The target was a BolA family transcriptional regulator from Bradyrhizobium: MSRSPVSKDELERIALQEIRSFPGTERVVSIEVEFGPDPRPGTSDWKLHVVAQEGCDLARIQYAAKTTSDRLKRRYEILLN

The starting binder was an antibody Fv: VH: QVQLQESGPGLVKPSETLSLTCTVSGFSVSSNNLHWVRQAPGKGLEWLGVIRSSGSTFYNTPFTSRLTISVDTSKNQFSLKLSSVTAADTAVYYCARSILSAFDHWGQGTLVTVSS VL: EIVLTQSPDFQSVTPKEKVTITCRASQSITDNFHWYQQKPDQSPKLLIKHAKTLESGIPSRFSGSGSGTDFTLTINSLEAEDAATYYCQQSVLYASTFGQGTKLEIK

This is the structural model for those sequences.
């Protein structure tokens, strides 16, 4: 299955938009993508890091982030560079 | 080989600024997430903060007003400054790298004593 | 803030026995959870990453399990060299916290 190419910055923006569509994510501020130790073109070895304000709903943010991460790994491949 | 090494003065006077540098090799400070962790004598590990590959910094809540973490890419180093120290800041200070949130490499640690 | 509470705080054990250390999180977390070993006067060493993945170079007698709020580190046949303090760690958001530690000593 061919995945759409995106940059790291584009994936971060998409992830933020999707995570904020979940209930309980009002305090999410930004998303950062981190690659695993030896990233290669098309890798799925990456993780979303969520930045949120104090007092956030951690359980709901974790759920949103996990669900979003799984969707994005199926839909997108990250362009390295 | 991935290596991290802390350096800085071992003795700091109360109210002054504690300043440490971590020199790394085997990876670039600009492409990695880098942390400071401390351990008071006989106590557990306490996370202080991170500087991410993006340049963003995040500090543990008790330290937000006193802690600065920065990077010097030309020297492949990152640093910690902790202002207004007291005896409670006496600890072994570690630098560490994280990959996918796990701290896979640590420096050897350096003891900093805050004393008159 | 997520608080990690380890149990027990201290355990004196006989070589070759099975040892179990638990870590309970104050809130449910996913697999952003790790175990470290620290021997006296040494830096912490990563043992288990992402709850159950053994770090390269770590003996297979170590294993991790659990999810949500309850995580377990198991040493299946204790060796004398395993006398150390063990820490659990979570890193769900940008911040990290450690459990208070579990010290294992050899009888």
């Amino acid at each position: 299955m061919s995945r759409s190419p995106v940059s790291k910055d584009e994936l971060e923006r998409i992830a933020l938009q999707e995570i904020r569509s979940f209930p309980g994510t009002e305090r999410v501020v930004s998303i950062e993508v981190e690659f695993g130790p030896d990233p290669r073109p098309g890798t799925s070895d990456w993780k979303l890091h969520v930045v949120a304000q104090e007092g956030c709903d951690l359980a709901r943010i974790q759920y949103a982030a996990k669900t979003t991460s799984d969707r994005l790994k199926r839909r997108y491949e990250i362009l390295l560079n | 080989q991935v290596q991290l090494q802390e350096s800085g003065p071992g003795l700091v006077k109360p109210s002054e600024t504690l300043s440490l540098t971590c020199t790394v090799s085997g990876f670039s400070v600009s492409s990695n997430n880098l942390h400071w962790v401390r351990q008071a004598p006989g106590k557990g590990l306490e996370w202080l903060g991170v500087i991410r590959s993006s340049g963003s910094t995040f500090y543990n809540t008790p330290f937000t007003s006193r802690l600065t973490i920065s990077v010097d890419t030309s020297k492949n180093q990152f640093s910690l400054k902790l202002s207004s120290v007291t005896a409670a800041d006496t600890a072994v200070y570690y630098c560490a790298r994280s990959i996918l949130s796990a701290f896979d490499h640590w420096g050897q640690g350096t003891l900093v004593t805050v004393s008159s | 803030e997520i608080v990690l509470t380890q149990s027990p705080d201290f355990q004196s054990v006989t070589p070759k026995e099975k040892v179990t250390i638990t870590c309970r999180a104050s809130q449910s977390i996913t697999d952003n959870f790790h175990w470290y070993q620290q021997k006296p006067d040494q830096s912490p060493k990563l043992l288990i990453k992402h709850a159950k993945t053994l770090e390269s170079g770590i003996p297979s007698r170590f294993s991790g399990s659990g999810s949500g709020t309850d995580f377990t580190l198991t040493i299946n046949s204790l060796e004398a060299e395993d006398a150390a303090t063990y820490y659990c760690q979570q890193s769900v958001l940008y911040a990290s916290t450690f459990g208070q530690g579990t010290k294992l000593e050899i009888k």

The site centred on a stretch of the target's sheet, where acidic Glu32 and Glu34 lay near Lys47, His49 and Val51, flanked by the Gly36–Pro37 loop and a helix bearing Leu58 and Gln62. The heavy chain covered the glutamates and the loop, while the light chain reached from sheet to helix. All structures and effects on binding described here were computed, not measured. Numbering runs sequentially along each chain, and residues without a chain label belong to the target.

The first variant was heavy-chain L100R/light-chain V92Y. Heavy-chain Leu100, in CDR-H3, had lain against Glu34, Gly36, Trp46 and Lys47, while light-chain Val92 rested on Leu58 and Gln62. Once these edits were introduced, the Fv became a far weaker predicted binder. It could not be placed reliably on the target, so crowding by the larger side chains was only a guess.

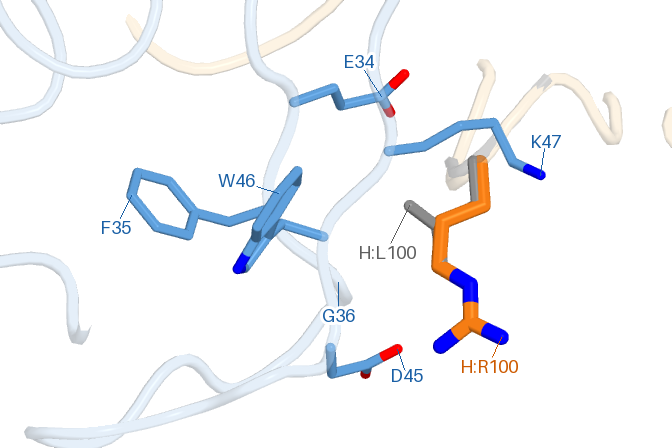
Heavy-chain L100R laid onto the earlier pose near target Glu34, Trp46 and Lys47, with the old side chain gray, the new one orange and target residues blue. In every panel, a dashed line is a polar contact in that particular model; the text goes by what most predictions agree on, which may be fewer bonds.

Heavy-chain N33F/L100D changed the same leucine along with a CDR-H1 asparagine that had hydrogen-bonded to Glu34. Predicted engagement with the target intensified, and this variant became the current lead. Heavy-chain Phe33 lay across Glu32, Glu34 and His49, whereas heavy-chain Asp100 only grazed Glu34 and Lys47. CDR-H2 also gained hydrogen bonds to target Ser30 and Glu32. The broad ring may have seated the heavy chain better on the sheet, though neither edit was tested alone.

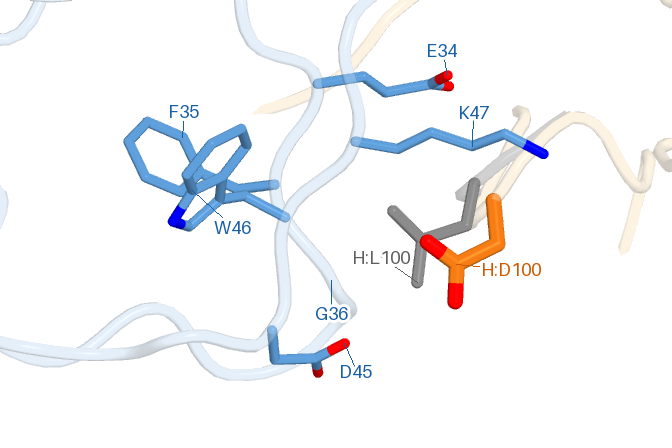
Heavy-chain L100D beside target Glu34, Gly36, Trp46 and Lys47.

In heavy-chain V29I/S98F, the valine had made no lasting contact, and the CDR-H3 serine had hydrogen-bonded to Glu34. The model said the pair greatly weakened the interface. No dependable pose emerged, but a phenyl ring could not have kept that hydrogen bond and may not have fitted.

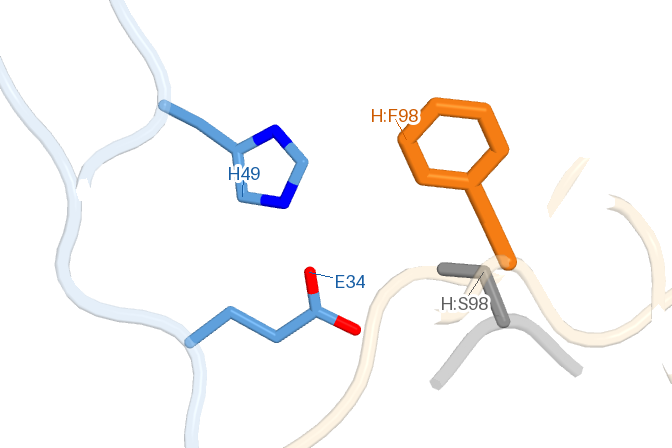
Heavy-chain S98F beside target Glu34 and His49.

Heavy-chain R52T/S101N replaced a CDR-H2 arginine that had formed a salt bridge with Glu32 and hydrogen bonds to target Ser30 and His49, plus a serine that brushed Glu34. With these edits, the prediction was that the Fv might well bind less avidly. Heavy-chain Thr52 hydrogen-bonded to Glu32 and heavy-chain Asn101 to His49, but other contacts with Glu32, Gly36 and Gln62 disappeared. Threonine probably lacked the reach to cover this part of the sheet.

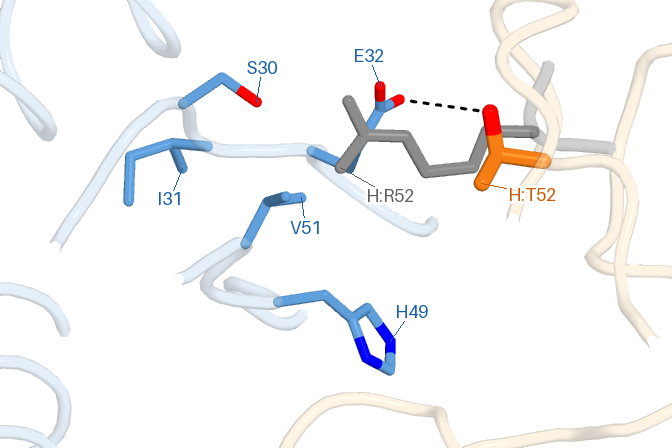
Heavy-chain R52T beside target Ser30, Glu32 and His49.

Heavy-chain R52Y/F58L changed that arginine again, together with a phenylalanine that had rested on Val51. Against the target, the variant was predicted to perform on par with the current lead, which was kept. Heavy-chain Tyr52 spread over Glu32, His49 and Val51, while heavy-chain Leu58 made no lasting contact. The tyrosine's coverage may have offset the lost salt bridge and hydrogen bonds, suggesting that a positive charge was dispensable here.

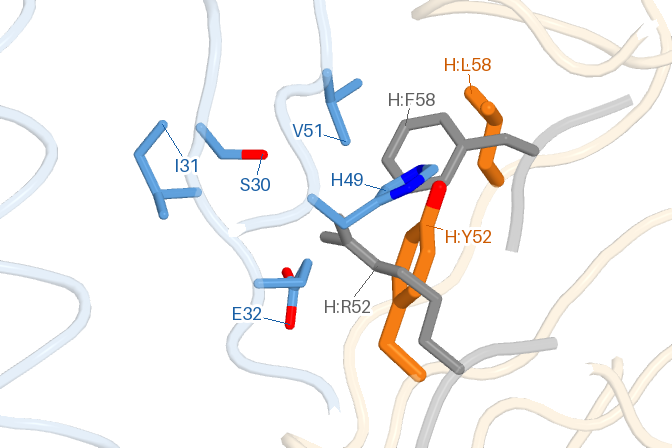
Heavy-chain R52Y/F58L beside target Glu32, His49 and Val51.

Heavy-chain S31Y/light-chain T30L altered the first CDR of each chain. The serine had no persistent partner, and the threonine had lain against Gln62 and hydrogen-bonded to it. Once both edits were in, the Fv became a tighter predicted binder and took over as the current lead. Heavy-chain Tyr31 reached Phe35, Pro39 and Leu80, while light-chain Leu30 lay along the helix at Leu58, Ala59 and Gln62. Heavy-chain Asn32 now hydrogen-bonded to the backbone of Phe35 and Gly36, and heavy-chain Ser53 switched from Glu32 to the backbone of Val33. Burying nonpolar surface at either flank plausibly helped, but the two contributions could not be separated.

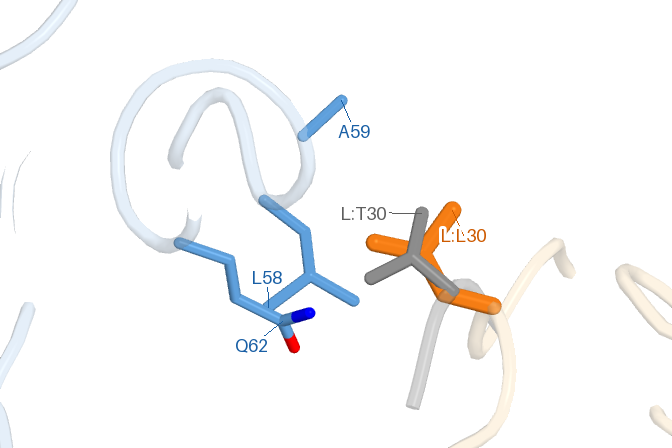
Light-chain T30L beside target Leu58, Ala59 and Gln62, with the old binder laid onto the new pose.

Next came heavy-chain F33S/D100L. In the current lead, the phenylalanine lay on Glu34 and His49, and the aspartate formed a salt bridge with Lys47 despite sitting near the like-charged Glu34. The variant's modelled engagement faded sharply. Heavy-chain Leu100 nestled against Glu34, Phe35, Gly36 and Trp46, but heavy-chain Ser33 found no partner, and heavy-chain Asn32 lost its bonds to the target backbone. The leucine's packing apparently could not compensate for losing both ring and ion pair.

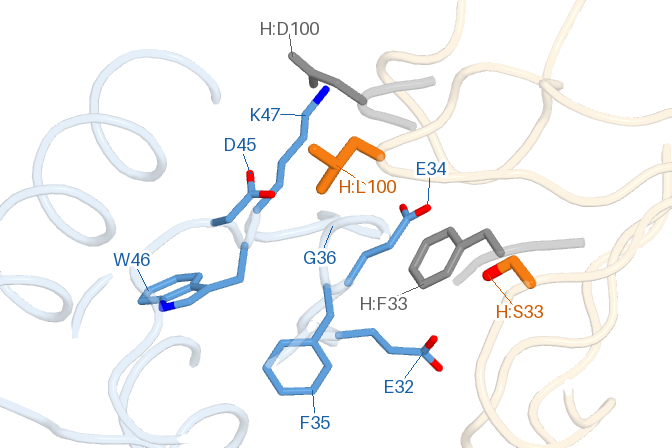
Heavy-chain F33S/D100L beside target Glu34, Phe35, Trp46 and Lys47.

Heavy-chain S53R/light-chain D31T replaced the serine bonded to the Val33 backbone and an aspartate that skimmed Gln62. According to the model, this severely weakened the interface. There was no trustworthy pose to explain why, although arginine may have been too bulky so close to the strand.

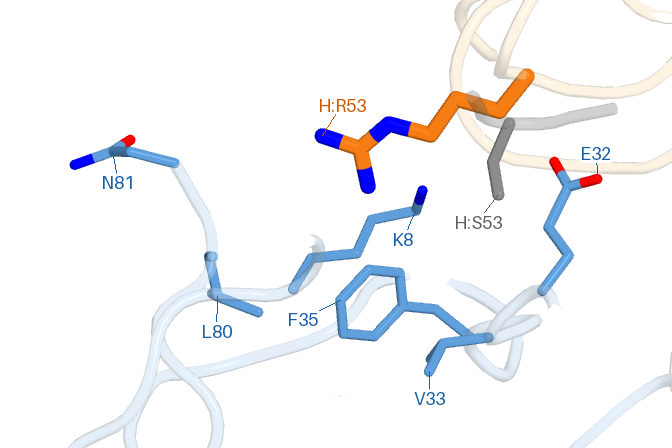
Heavy-chain S53R beside target Lys8, Glu32, Val33 and Phe35.

Heavy-chain S56H/R97L removed a serine hydrogen-bonded to Glu32 and an arginine at the base of CDR-H3 that scarcely reached Pro37. With this pair, the Fv was expected to bind far less avidly. Its placement was again uncertain. Losing a glutamate partner or disturbing the shape of CDR-H3 could each have contributed.

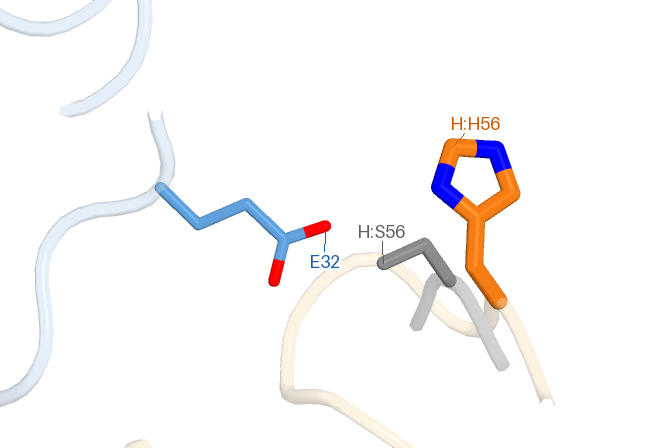
Heavy-chain S56H beside target Glu32.

In heavy-chain S54A/I99L, the serine had also hydrogen-bonded to Glu32, and the isoleucine had covered Gly36 and Pro37. The variant performed far worse than the current lead in the prediction. Heavy-chain Leu99 kept those loop contacts, but heavy-chain Ala54 only brushed Lys8 and Glu32, and heavy-chain Tyr31 slipped off Leu80. The missing hydroxyl was a plausible cause, though the leucine's different branching may also have shifted the fit.

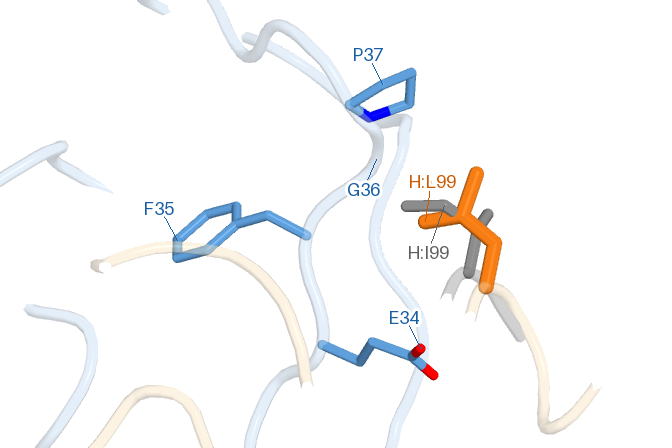
Heavy-chain I99L beside target Gly36 and Pro37.

Heavy-chain Y31A/light-chain Y94W changed two tyrosines. The first had touched Phe35, Pro39 and Leu80, while the second, in CDR-L3, had hydrogen-bonded to Glu34 and leaned on His49. Once they were replaced, the Fv became a much weaker binder in the model. Heavy-chain Ala31 lost hold of its patch, and nearby bonds to the target backbone went too. Light-chain Trp94 settled on Val51 and Ala52 instead. Either the vacated patch or the lost bond to Glu34 could have been responsible.

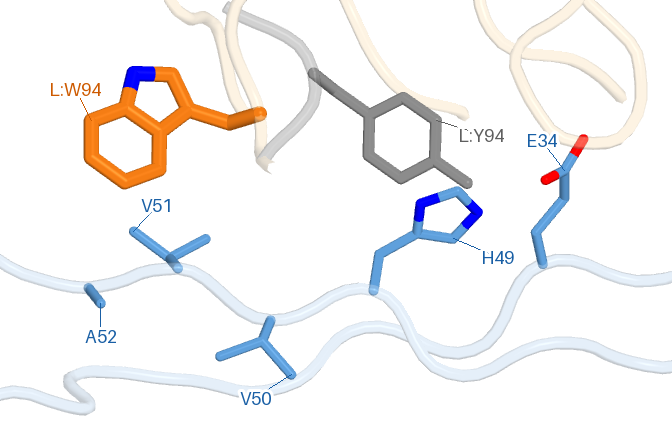
Light-chain Y94W beside target Glu34, His49, Val51 and Ala52.

Heavy-chain R52T/light-chain L30Y exchanged the arginine paired with Glu32 and the leucine lying on Leu58, Ala59 and Gln62. Computed engagement fell steeply. Heavy-chain Thr52 again hydrogen-bonded to Glu32, but light-chain Tyr30 touched only Gln62, and light-chain Asn32 lost its bond to that glutamine. A poorer fit on the helix probably compounded the threonine's short reach.

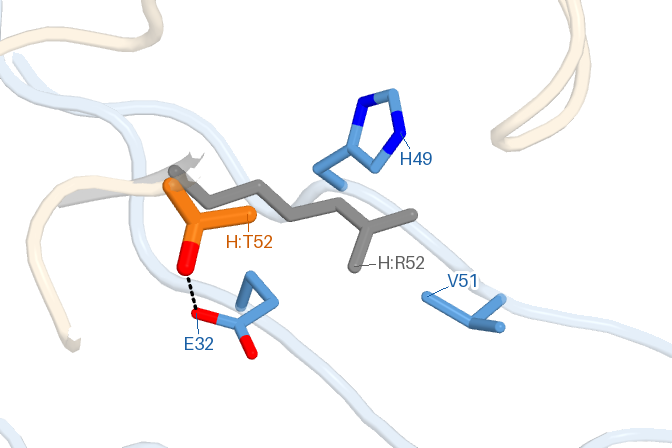
Heavy-chain R52T beside target Glu32, His49 and Val51.

Heavy-chain Y31S/F33S put serines in place of the CDR-H1 rings, one on Phe35, Pro39 and Leu80 and the other on Glu34 and His49. The model indicated a greatly weakened interface. It offered no reliable pose, consistent with one or both rings anchoring the loop.

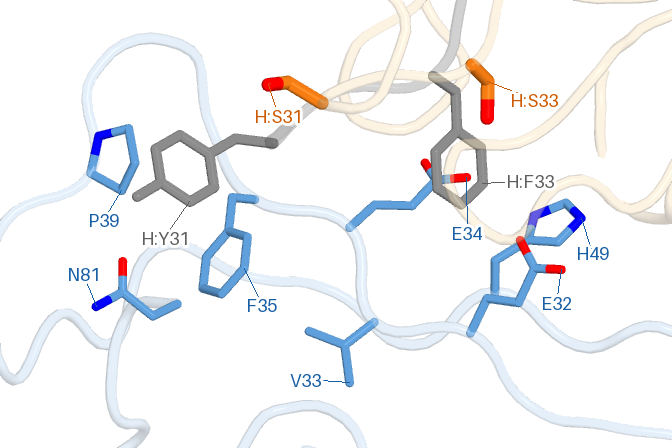
Heavy-chain Y31S/F33S beside target Glu34, Phe35, Pro39 and His49.

Heavy-chain F33Y/S101G altered the ring on Glu34 and His49 and the serine that grazed Glu34. With these edits, the model suggested, the Fv might well bind about as before, and the current lead stayed. Heavy-chain Tyr33 remained on Glu34 and hydrogen-bonded to Glu32, while heavy-chain Gly101 made no lasting contact. Keeping an aromatic ring seemed sufficient, with the new bond perhaps balancing contacts lost at Val33 and Val50.

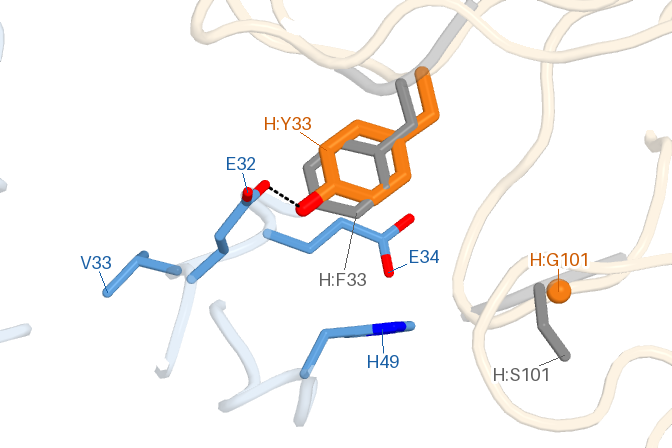
Heavy-chain F33Y/S101G beside target Glu32, Glu34 and His49.

In heavy-chain S30T/light-chain I29Y, the serine had no regular target partner and the isoleucine just reached Leu58. Against the target, this variant was computed to perform far worse than the current lead. Heavy-chain Thr30 stayed uninvolved and light-chain Tyr29 pressed on Leu58, but light-chain Leu30 left Leu58 and Ala59, and heavy-chain Tyr31 left Leu80. The new ring may have gained its contact by displacing a better-placed neighbour.

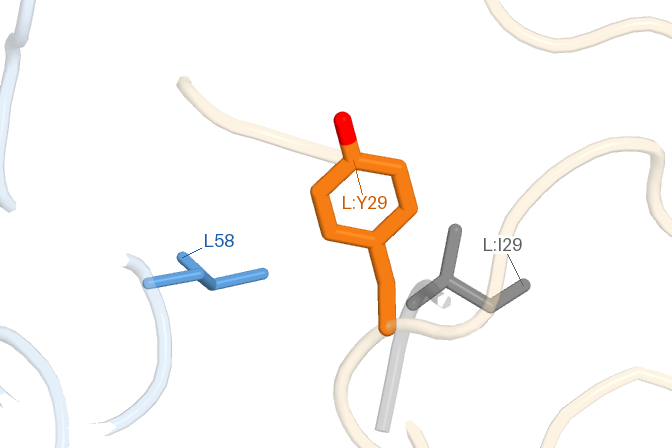
Light-chain I29Y beside target Leu58.

Heavy-chain F33L/S54R replaced the phenylalanine on Glu34 and His49 and a serine bonded to Glu32. Once these were introduced, the Fv became a far weaker predicted binder. Heavy-chain Leu33 kept only Glu34. Heavy-chain Arg54 formed salt bridges with Asp9 and Glu12 but came near the positive Lys8, and hydrogen bonds to the Val33 and Gly36 backbone were lost. The new ion pairs apparently did not repay a looser fit along the strand.

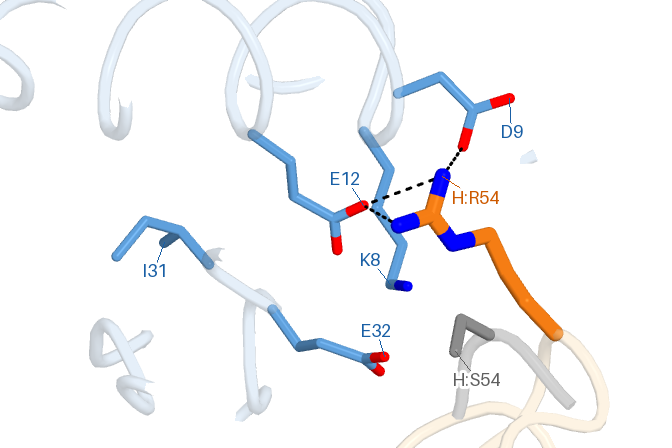
Heavy-chain S54R beside target Lys8, Asp9, Glu12 and Glu32.

The best design overall carried heavy-chain S31Y/N33F/L100D and light-chain T30L: VH: QVQLQESGPGLVKPSETLSLTCTVSGFSVSYNFLHWVRQAPGKGLEWLGVIRSSGSTFYNTPFTSRLTISVDTSKNQFSLKLSSVTAADTAVYYCARSIDSAFDHWGQGTLVTVSS VL: EIVLTQSPDFQSVTPKEKVTITCRASQSILDNFHWYQQKPDQSPKLLIKHAKTLESGIPSRFSGSGSGTDFTLTINSLEAEDAATYYCQQSVLYASTFGQGTKLEIK

It was predicted to bind far better than the starting Fv, with moderate confidence in the modelled interface.

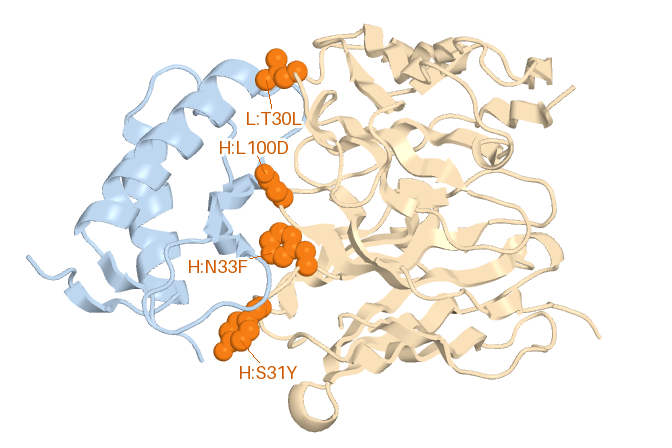
The whole final complex, with the target pale blue, the binder pale orange and side chains that differ from the start as orange spheres.

Taken together, the predictions favored a polar centre held between nonpolar flanks, although edits always came in pairs and each positional preference remained an inference. The flanks were best served by heavy-chain Tyr31 on Phe35, Pro39 and Leu80, and by aliphatic light-chain Leu30 on the helix. Heavy-chain Ile99 and light-chain Val92 and Leu93 supplied further packing. Over the sheet, the models preferred an aromatic ring at heavy-chain position 33 and a large side chain, arginine or possibly tyrosine, at heavy-chain position 52.

The favored polar partners were heavy-chain Ser54 and Ser56 for Glu32, light-chain Tyr94 for Glu34, heavy-chain Asp100 for Lys47, and heavy-chain Asn32 and Ser53 for the target backbone. The predictions argued against removing the CDR-H1 rings, replacing those CDR-H2 serines, or adding bulk at heavy-chain positions 98 and 100 or light-chain positions 29, 30, 92 and 94.